An arginine on a helix of the target, a bacterial DUF4160 domain-containing protein, stood out at this site: although its tip is charged, the starting minibinder met it with hydrophobic side chains. All structures and outcomes here were computed rather than measured, so every effect on binding is a prediction.

Target sequence: MPEVCSFYGIKIVFYYRDHLPPHFHAIYGDDEATILIDDLALDDGWLPRRALRLVLEWAAIHQPELAQVWELARAQEPLGRIDPLE

Starting binder, 73 residues: MDERHYKFLIMYAEIIDDLDEEEAEKFLERLFDIFLKNLKYILPEEKWRKIKADPEALKEFVYEFIEEYKRNS

Modelled complex:
């Protein structure tokens, strides 16, 4: 389960060969949310509002990188890292 | 309005409602392009164009949605 970023106790994770549409997972403690990359909408799960806000702000900055990592994960290639939220 | 785009508005509205005015304005500014993309599927084209041309119109739309959502909750 590759982690591509972490910040403020949040982990950003991709699964290899995951289901369409393109998405990423944000994990905060025992909570996990699946967020669609194209429209930054919540697909499944939940996070506390502060954590969710931070994830959405981060994802808006790195949307192109998230799209790239999704394609790498589909191809089962090394994912690399994305810069954290400042 | 379909269920997916309505859920988009609710999620973002709840986040914005939790922020003070300055934080909410920065959040809306940062997420402006994401809002604009999603609102294209929610709003009549004329309203969408007004928001595209005027970021203050986005702020007004979101706060009106928050008030309506709270009234119906």
């Amino acid at each position: 389960m590759p982690e591509v970023c972490s910040f403020y106790g949040i982990k950003i994770v991709f699964y290899y060969r995951d289901h369409l549409p393109p998405h990423f997972h944000a994990i905060y403690g025992d909570d996990e949310a699946t967020i669609l990359i194209d429209d930054l909408a919540l697909d499944d799960g939940w996070l506390p509002r502060r954590a969710l806000r931070l994830v959405l702000e981060w994802a808006a900055i790195h949307q192109p990188e998230l799209a790239q990592v999704w394609e790498l994960a589909r191809a089962q290639e090394p994912l690399g890292r994305i810069d954290p939220l400042e | 309005m379909d269920e997916r785009h309505y859920k988009f508005l609710i999620m973002y509205a709840e986040i914005i409602d939790d922020l003070d005015e300055e934080e909410a304005e920065k959040f809306l500014e940062r997420l402006f392009d994401i809002f604009l993309k999603n609102l294209k599927y929610i709003l009549p084209e004329e309203k969408w164009r007004k928001i595209k041309a005027d970021p203050e119109a986005l702020k007004e739309f979101v706060y009106e949605f928050i008030e309506e959502y709270k009234r119906n909750s």

That arginine, R53, lay against the binder's I15, L19 and F27. Around it the target presented a hydrophobic surface made of strand residues L40, A41 and L42 and helix residues L52, L56 and A60, bordered by the charged D38, D39, R49 and E57. The binder covered this site with its first two helices.

## Step 1: Position 31

Replacing L with R at position 31 was predicted to impair binding severely. On the binder's second helix, L31 had rested against the target's E57 and A60, and the variant could not be placed reliably. Arginine might in principle pair with E57, but a long, charged side chain probably fitted poorly beside A60.

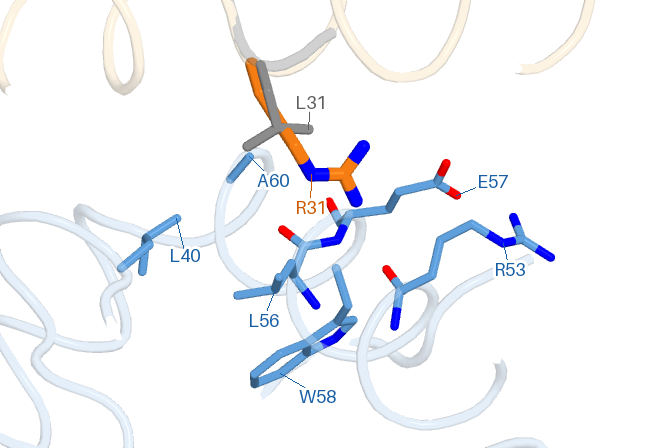
L to R at position 31, overlaid on the earlier pose, with the old side chain gray, the new one orange and target residues including E57 and A60 blue. The close-ups each come from a single predicted structure, whose polar contacts are dashed; a bond that most other predictions lack is treated as absent in the text.

## Step 2: Positions 11 and 12

With M to F at position 11 and Y to W at position 12, predicted affinity fell sharply. On the first helix, M11 had fitted among the target's A41, L42 and L52, while Y12 touched L56 and hydrogen-bonded to the L40 backbone. No dependable binding mode emerged. Bulkier rings or the missing hydroxyl could have been responsible.

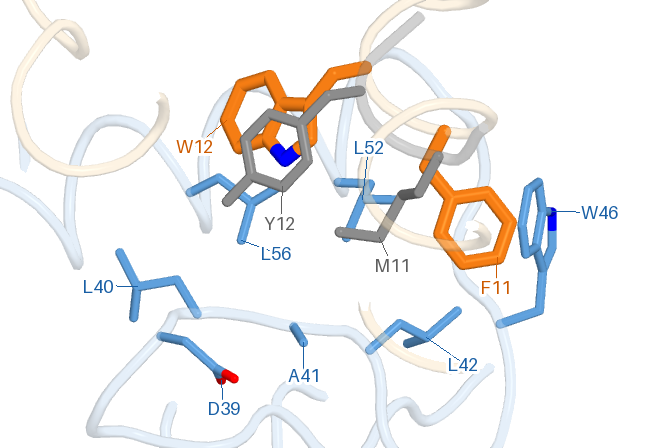
M to F at position 11 and Y to W at position 12, with target residues L40, A41, L42, L52 and L56.

## Step 3: Positions 30 and 38

The pairing of R to N at position 30 and N to E at position 38 greatly underperformed the start in silico. On the second helix, R30 had formed a salt bridge with the target's E57, and N38 a hydrogen bond to the D39 backbone. The variant's placement was uncertain, but removing a positive charge and adding a negative one plausibly clashed with this acidic border.

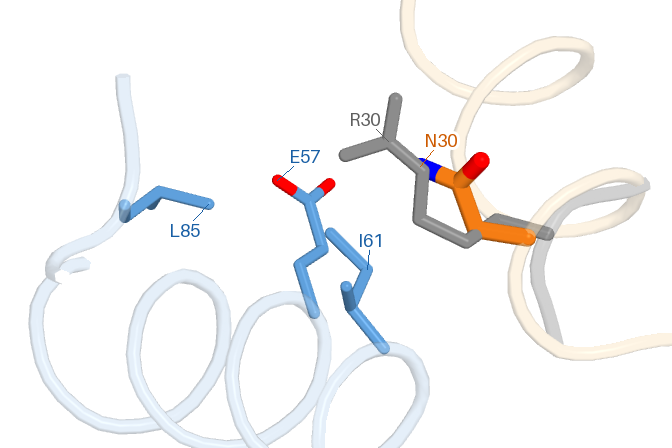
R to N at position 30, with target residues E57, I61 and L85.

## Step 4: Positions 19 and 34

Predicted binding was reduced by L to D at position 19 together with I to V at position 34. In the binder's loop, D19 still touched the target's R53 and added a salt bridge to it, while binder E23 gained a backbone hydrogen bond to the same arginine. V34 kept the contact with target L40. The contacts did not explain the decline, though stripping water from aspartate may have been costly.

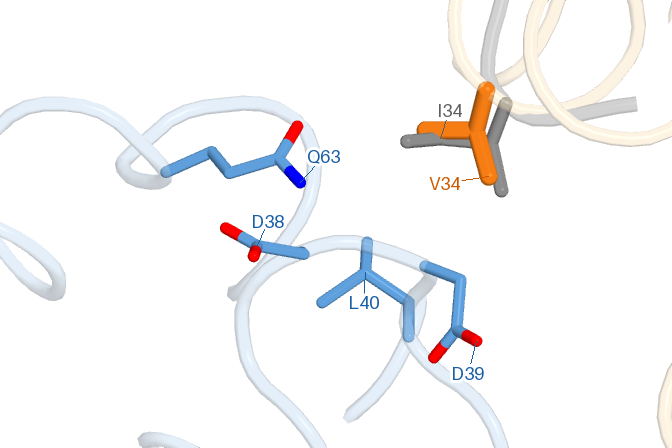
I to V at position 34, with target residues D38, D39, L40 and Q63.

## Step 5: Positions 11 and 30

M to Y at position 11 and R to Y at position 30 lowered predicted affinity steeply. No reliable complex was obtained. Tyrosine could not reproduce the salt bridge to target E57, and, as in step 2, a rigid ring may have suited the space beside L42 and L52 less than flexible methionine did.

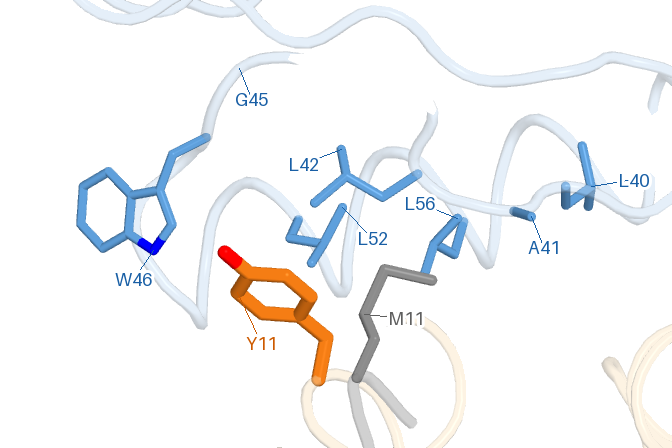
M to Y at position 11, with target residues A41, L42 and L52.

## Step 6: Position 37

On its own, K to N at position 37 was predicted to impair binding. This second-helix lysine had held the target's D38 through a salt bridge and a backbone hydrogen bond. Shorter, neutral asparagine made no lasting contact, suggesting that reach and charge mattered here.

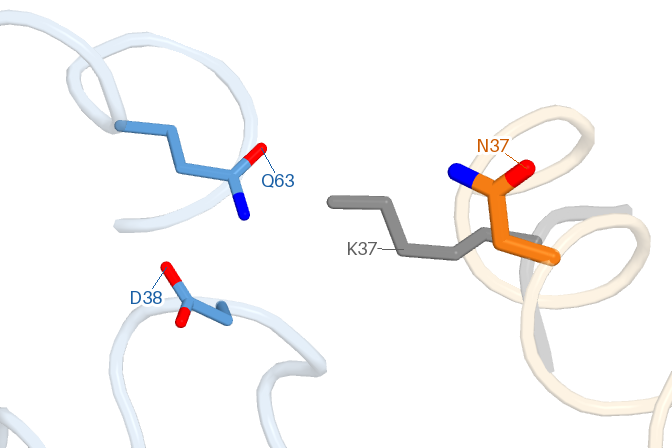
K to N at position 37, with target residues D38 and Q63.

## Step 7: Positions 34 and 41

Combining I to V at position 34 with Y to K at position 41 outperformed the start in silico, giving a new best design so far. V34 stayed against the target's L40. Farther along the second helix, K41 formed a salt bridge with target D39, where tyrosine had made no stable contact, while binder M11 lost touch with A41. The contrast with step 4 pointed toward the lysine, but neither replacement was tested alone.

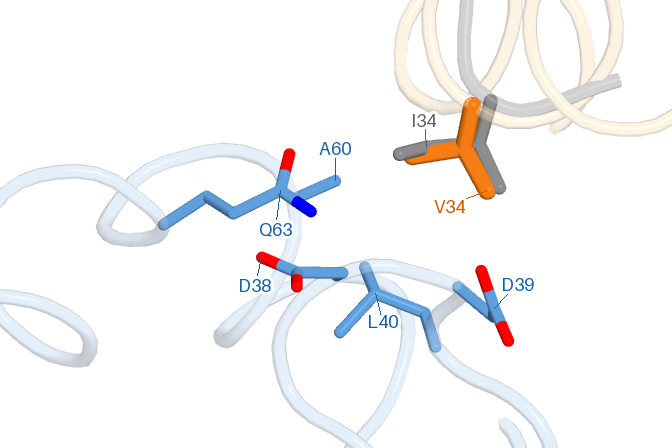
I to V at position 34, with target residues D39, L40 and A60.

## Step 8: Positions 8 and 31

Predicted affinity rose with F to W at position 8 and L to M at position 31, and both were carried forward. On the first helix, W8 kept phenylalanine's contact with target A41 and added a hydrogen bond to the D39 backbone, which an indole NH can donate. M31 lay against L56 and A60, where leucine had met E57 and A60. Either could have helped. Meanwhile, binder K41 lost its bridge to D39, and R30 came near the target's similarly charged R53.

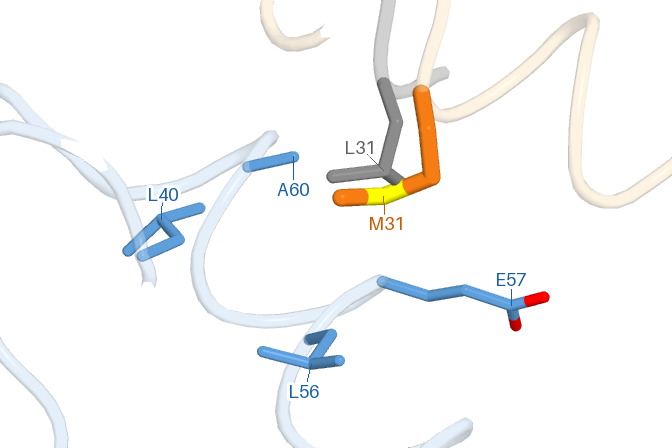
L to M at position 31, with target residues L40, L56, E57 and A60.

## Step 9: Positions 8 and 18

After W to K at position 8 and D to Y at position 18, predicted binding was greatly reduced. The variant had no trustworthy placement. It gave up both the ring that had covered target A41 and the first-helix carboxylate that had paired with R49, so the two possible costs could not be separated.

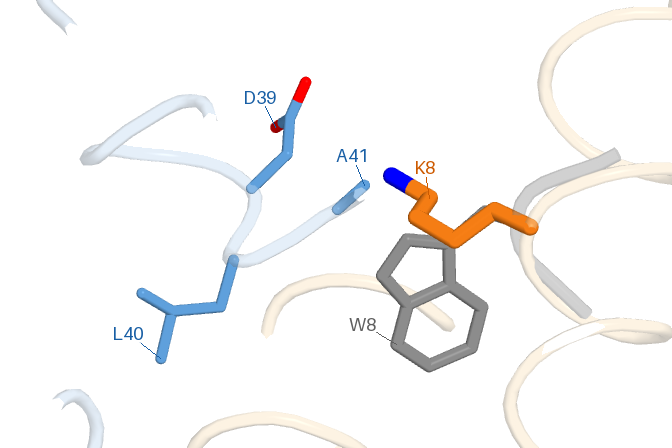
W to K at position 8, with target residues D39, L40 and A41.

## Step 10: Position 42

I to Y at position 42 left predicted binding essentially unchanged and was not kept. Neither side chain engaged the target consistently from this spot on the second helix, which probably explained the tolerance.

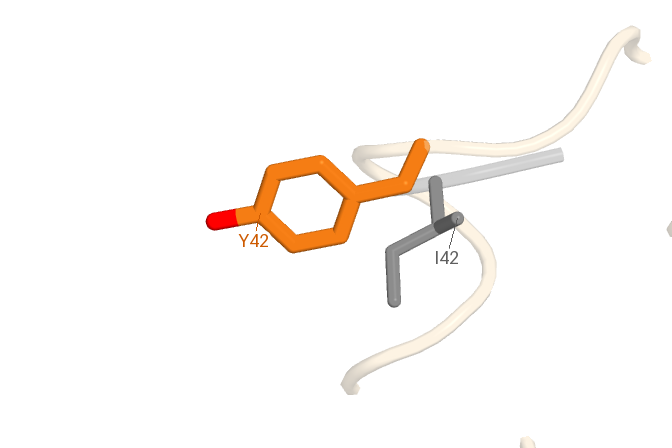
I to Y at position 42, with no target residue near enough to draw.

## Step 11: Positions 27 and 30

F to P at position 27 and R to P at position 30 were predicted to impair binding heavily. F27 had leaned on the target's R53 and E57, and R30 had paired with E57. The variant found no convincing pose. Besides removing those side chains, the prolines probably distorted the second helix, since proline lacks the backbone NH needed for helical hydrogen bonding.

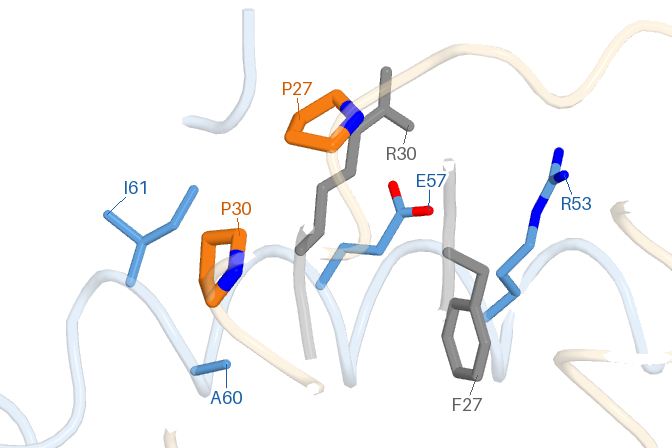
F to P at position 27 and R to P at position 30, with target residues R53, E57, A60 and I61.

## Step 12: Positions 31 and 34

A variant with M to W at position 31 and V to N at position 34 underperformed by a wide margin in silico. M31 and V34 had together covered the target's L40, L56 and A60. The new arrangement was uncertain, but tryptophan may have crowded this hydrophobic patch, and asparagine may have been too polar for it.

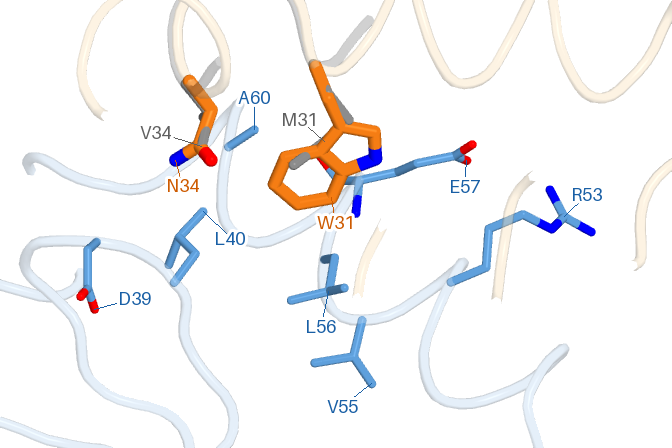
M to W at position 31 and V to N at position 34, overlaid on the earlier pose, with target residues L40, L56, E57 and A60.

## Step 13: Position 10

Predicted binding was improved by I to V at position 10, which joined the best design so far. Neither residue made a persistent target contact from this first-helix position, so the contacts offered no explanation.

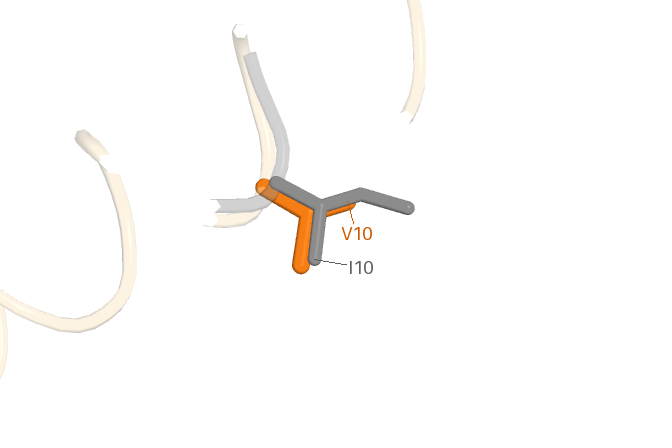
I to V at position 10, with no target residue within drawing range.

## Step 14: Positions 2 and 47

With D to N at position 2 and K to E at position 47, predicted affinity held about level, and neither was retained. These positions, in the binder's opening loop and third helix, had no regular target partner before or after, so their charges seemed to matter little.

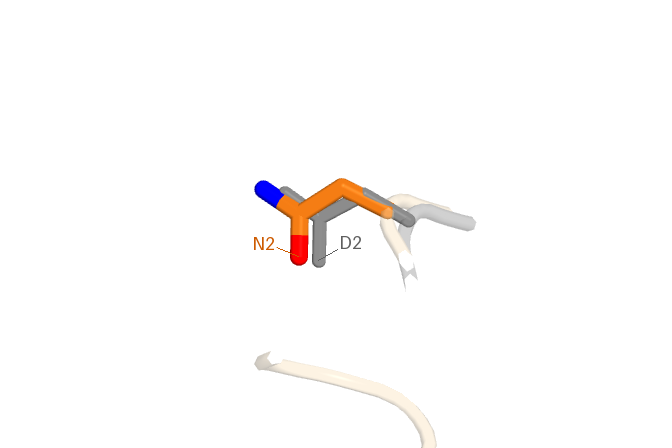
D to N at position 2, with no target residue close enough to show.

## Step 15: Positions 12 and 31

Y to I at position 12, combined with M to L at position 31, brought a large fall in predicted affinity. I12 lacked tyrosine's hydrogen bond to the target's L40 backbone and only grazed L56. Binder M11 also parted from L42, and E14 from R49, although F27 gained contact with L56. Because L31 kept all of methionine's partners, now L56, E57 and A60, losing tyrosine was the likelier cause, though this was not isolated.

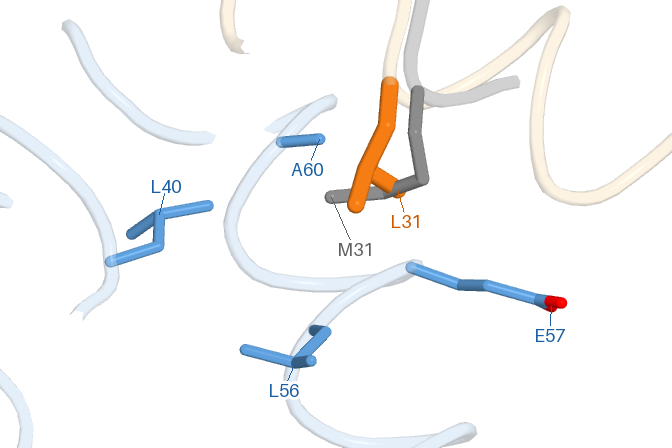
M to L at position 31, with target residues L40, L56, E57 and A60.

## Step 16: Position 8

The single replacement of W to S at position 8 strongly reduced predicted binding. Serine still touched the target's A41, but hydrogen-bonded to the backbone of L42 instead of D39. Binder R4 picked up contact with target L36 and a salt bridge to D43, while V34 lost its packing against A60 and N38 against D39. The new contacts apparently could not make up for the broad aromatic ring.

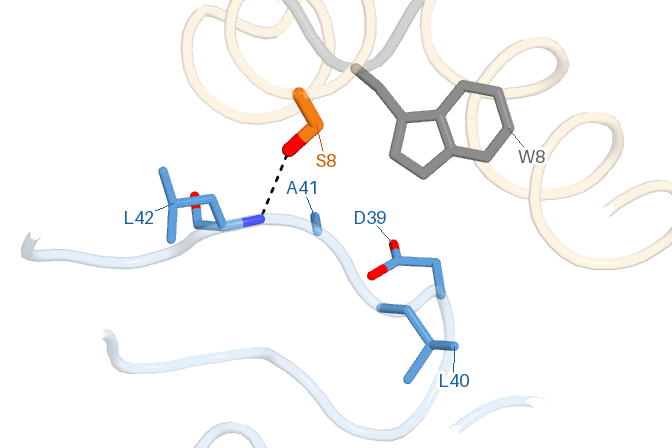
W to S at position 8, with target residues D39, L40, A41 and L42.

## Step 17: Position 39

L to S at position 39 greatly underperformed the best design so far in silico. Neither residue, on the binder's second helix, held a target contact, and the only interface change was that binder R30 moved away from target R53. That did not explain the loss; leucine may instead have supported the binder's own fold.

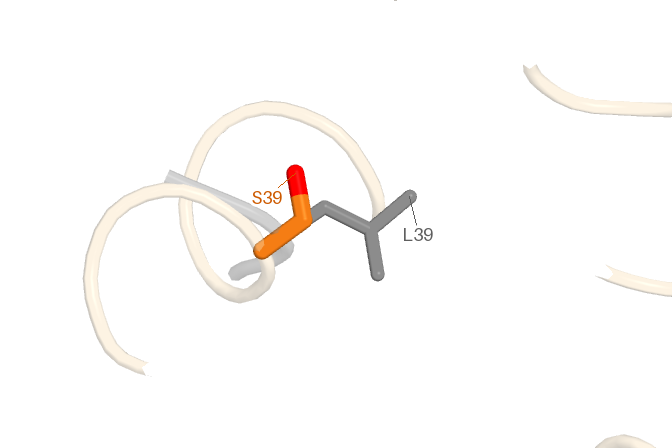
L to S at position 39, with no target residue near enough to appear.

## Step 18: Positions 30 and 39

Predicted affinity fell a long way with R to M at position 30 and L to S at position 39. M30 lay against the target's E57 and I61, avoiding the like charge of R53 but giving up the E57 salt bridge. S39 still had no target partner. Since serine alone had been very costly, this showed only that methionine did not rescue it.

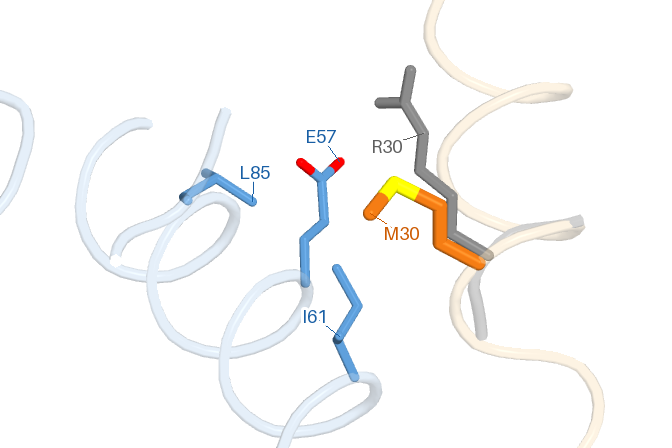
R to M at position 30, with target residues E57, I61 and L85.

## The final design and what the target wants

The overall best was the design from step 13, which far outperformed the start in silico and had a confidently modeled interface. It carried F to W at position 8, I to V at position 10, L to M at position 31, I to V at position 34 and Y to K at position 41.

Final sequence: MDERHYKWLVMYAEIIDDLDEEEAEKFLERMFDVFLKNLKKILPEEKWRKIKADPEALKEFVYEFIEEYKRNS

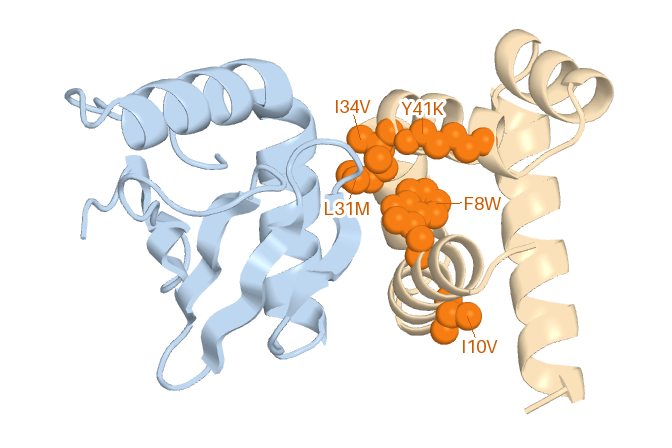
The whole final complex, with the target pale blue, the binder pale orange and side chains that differ from the start as orange spheres.

On the binder's first helix, the predictions favored aromatic side chains that could also hydrogen-bond to the target's backbone, W8 to D39 and Y12 to L40. Across the hydrophobic center they favored moderately sized nonpolar residues: M11 against target L42 and L52, M31 against L56 and A60, and V34 against L40 and A60. The binder's I15, L19 and F27 remained around R53, although I15 was never varied.

At the border, the favored design offered complementary charges: binder K37 and K41 to D38, R4 to D39, R30 to E57 and E14 to R49. Of these, only K37 was tested alone. Away from the interface, the predictions preferred valine at position 10 and leucine at position 39.

They argued against serine at position 8 or 39, arginine at 31 and asparagine at 37. Paired replacements also cast doubt on rings at 11, tryptophan at 31, a polar residue at 34, acids at 19 or 38, the loss of Y12 and prolines in the second helix. An added salt bridge or hydrogen bond was no guarantee of better predicted binding.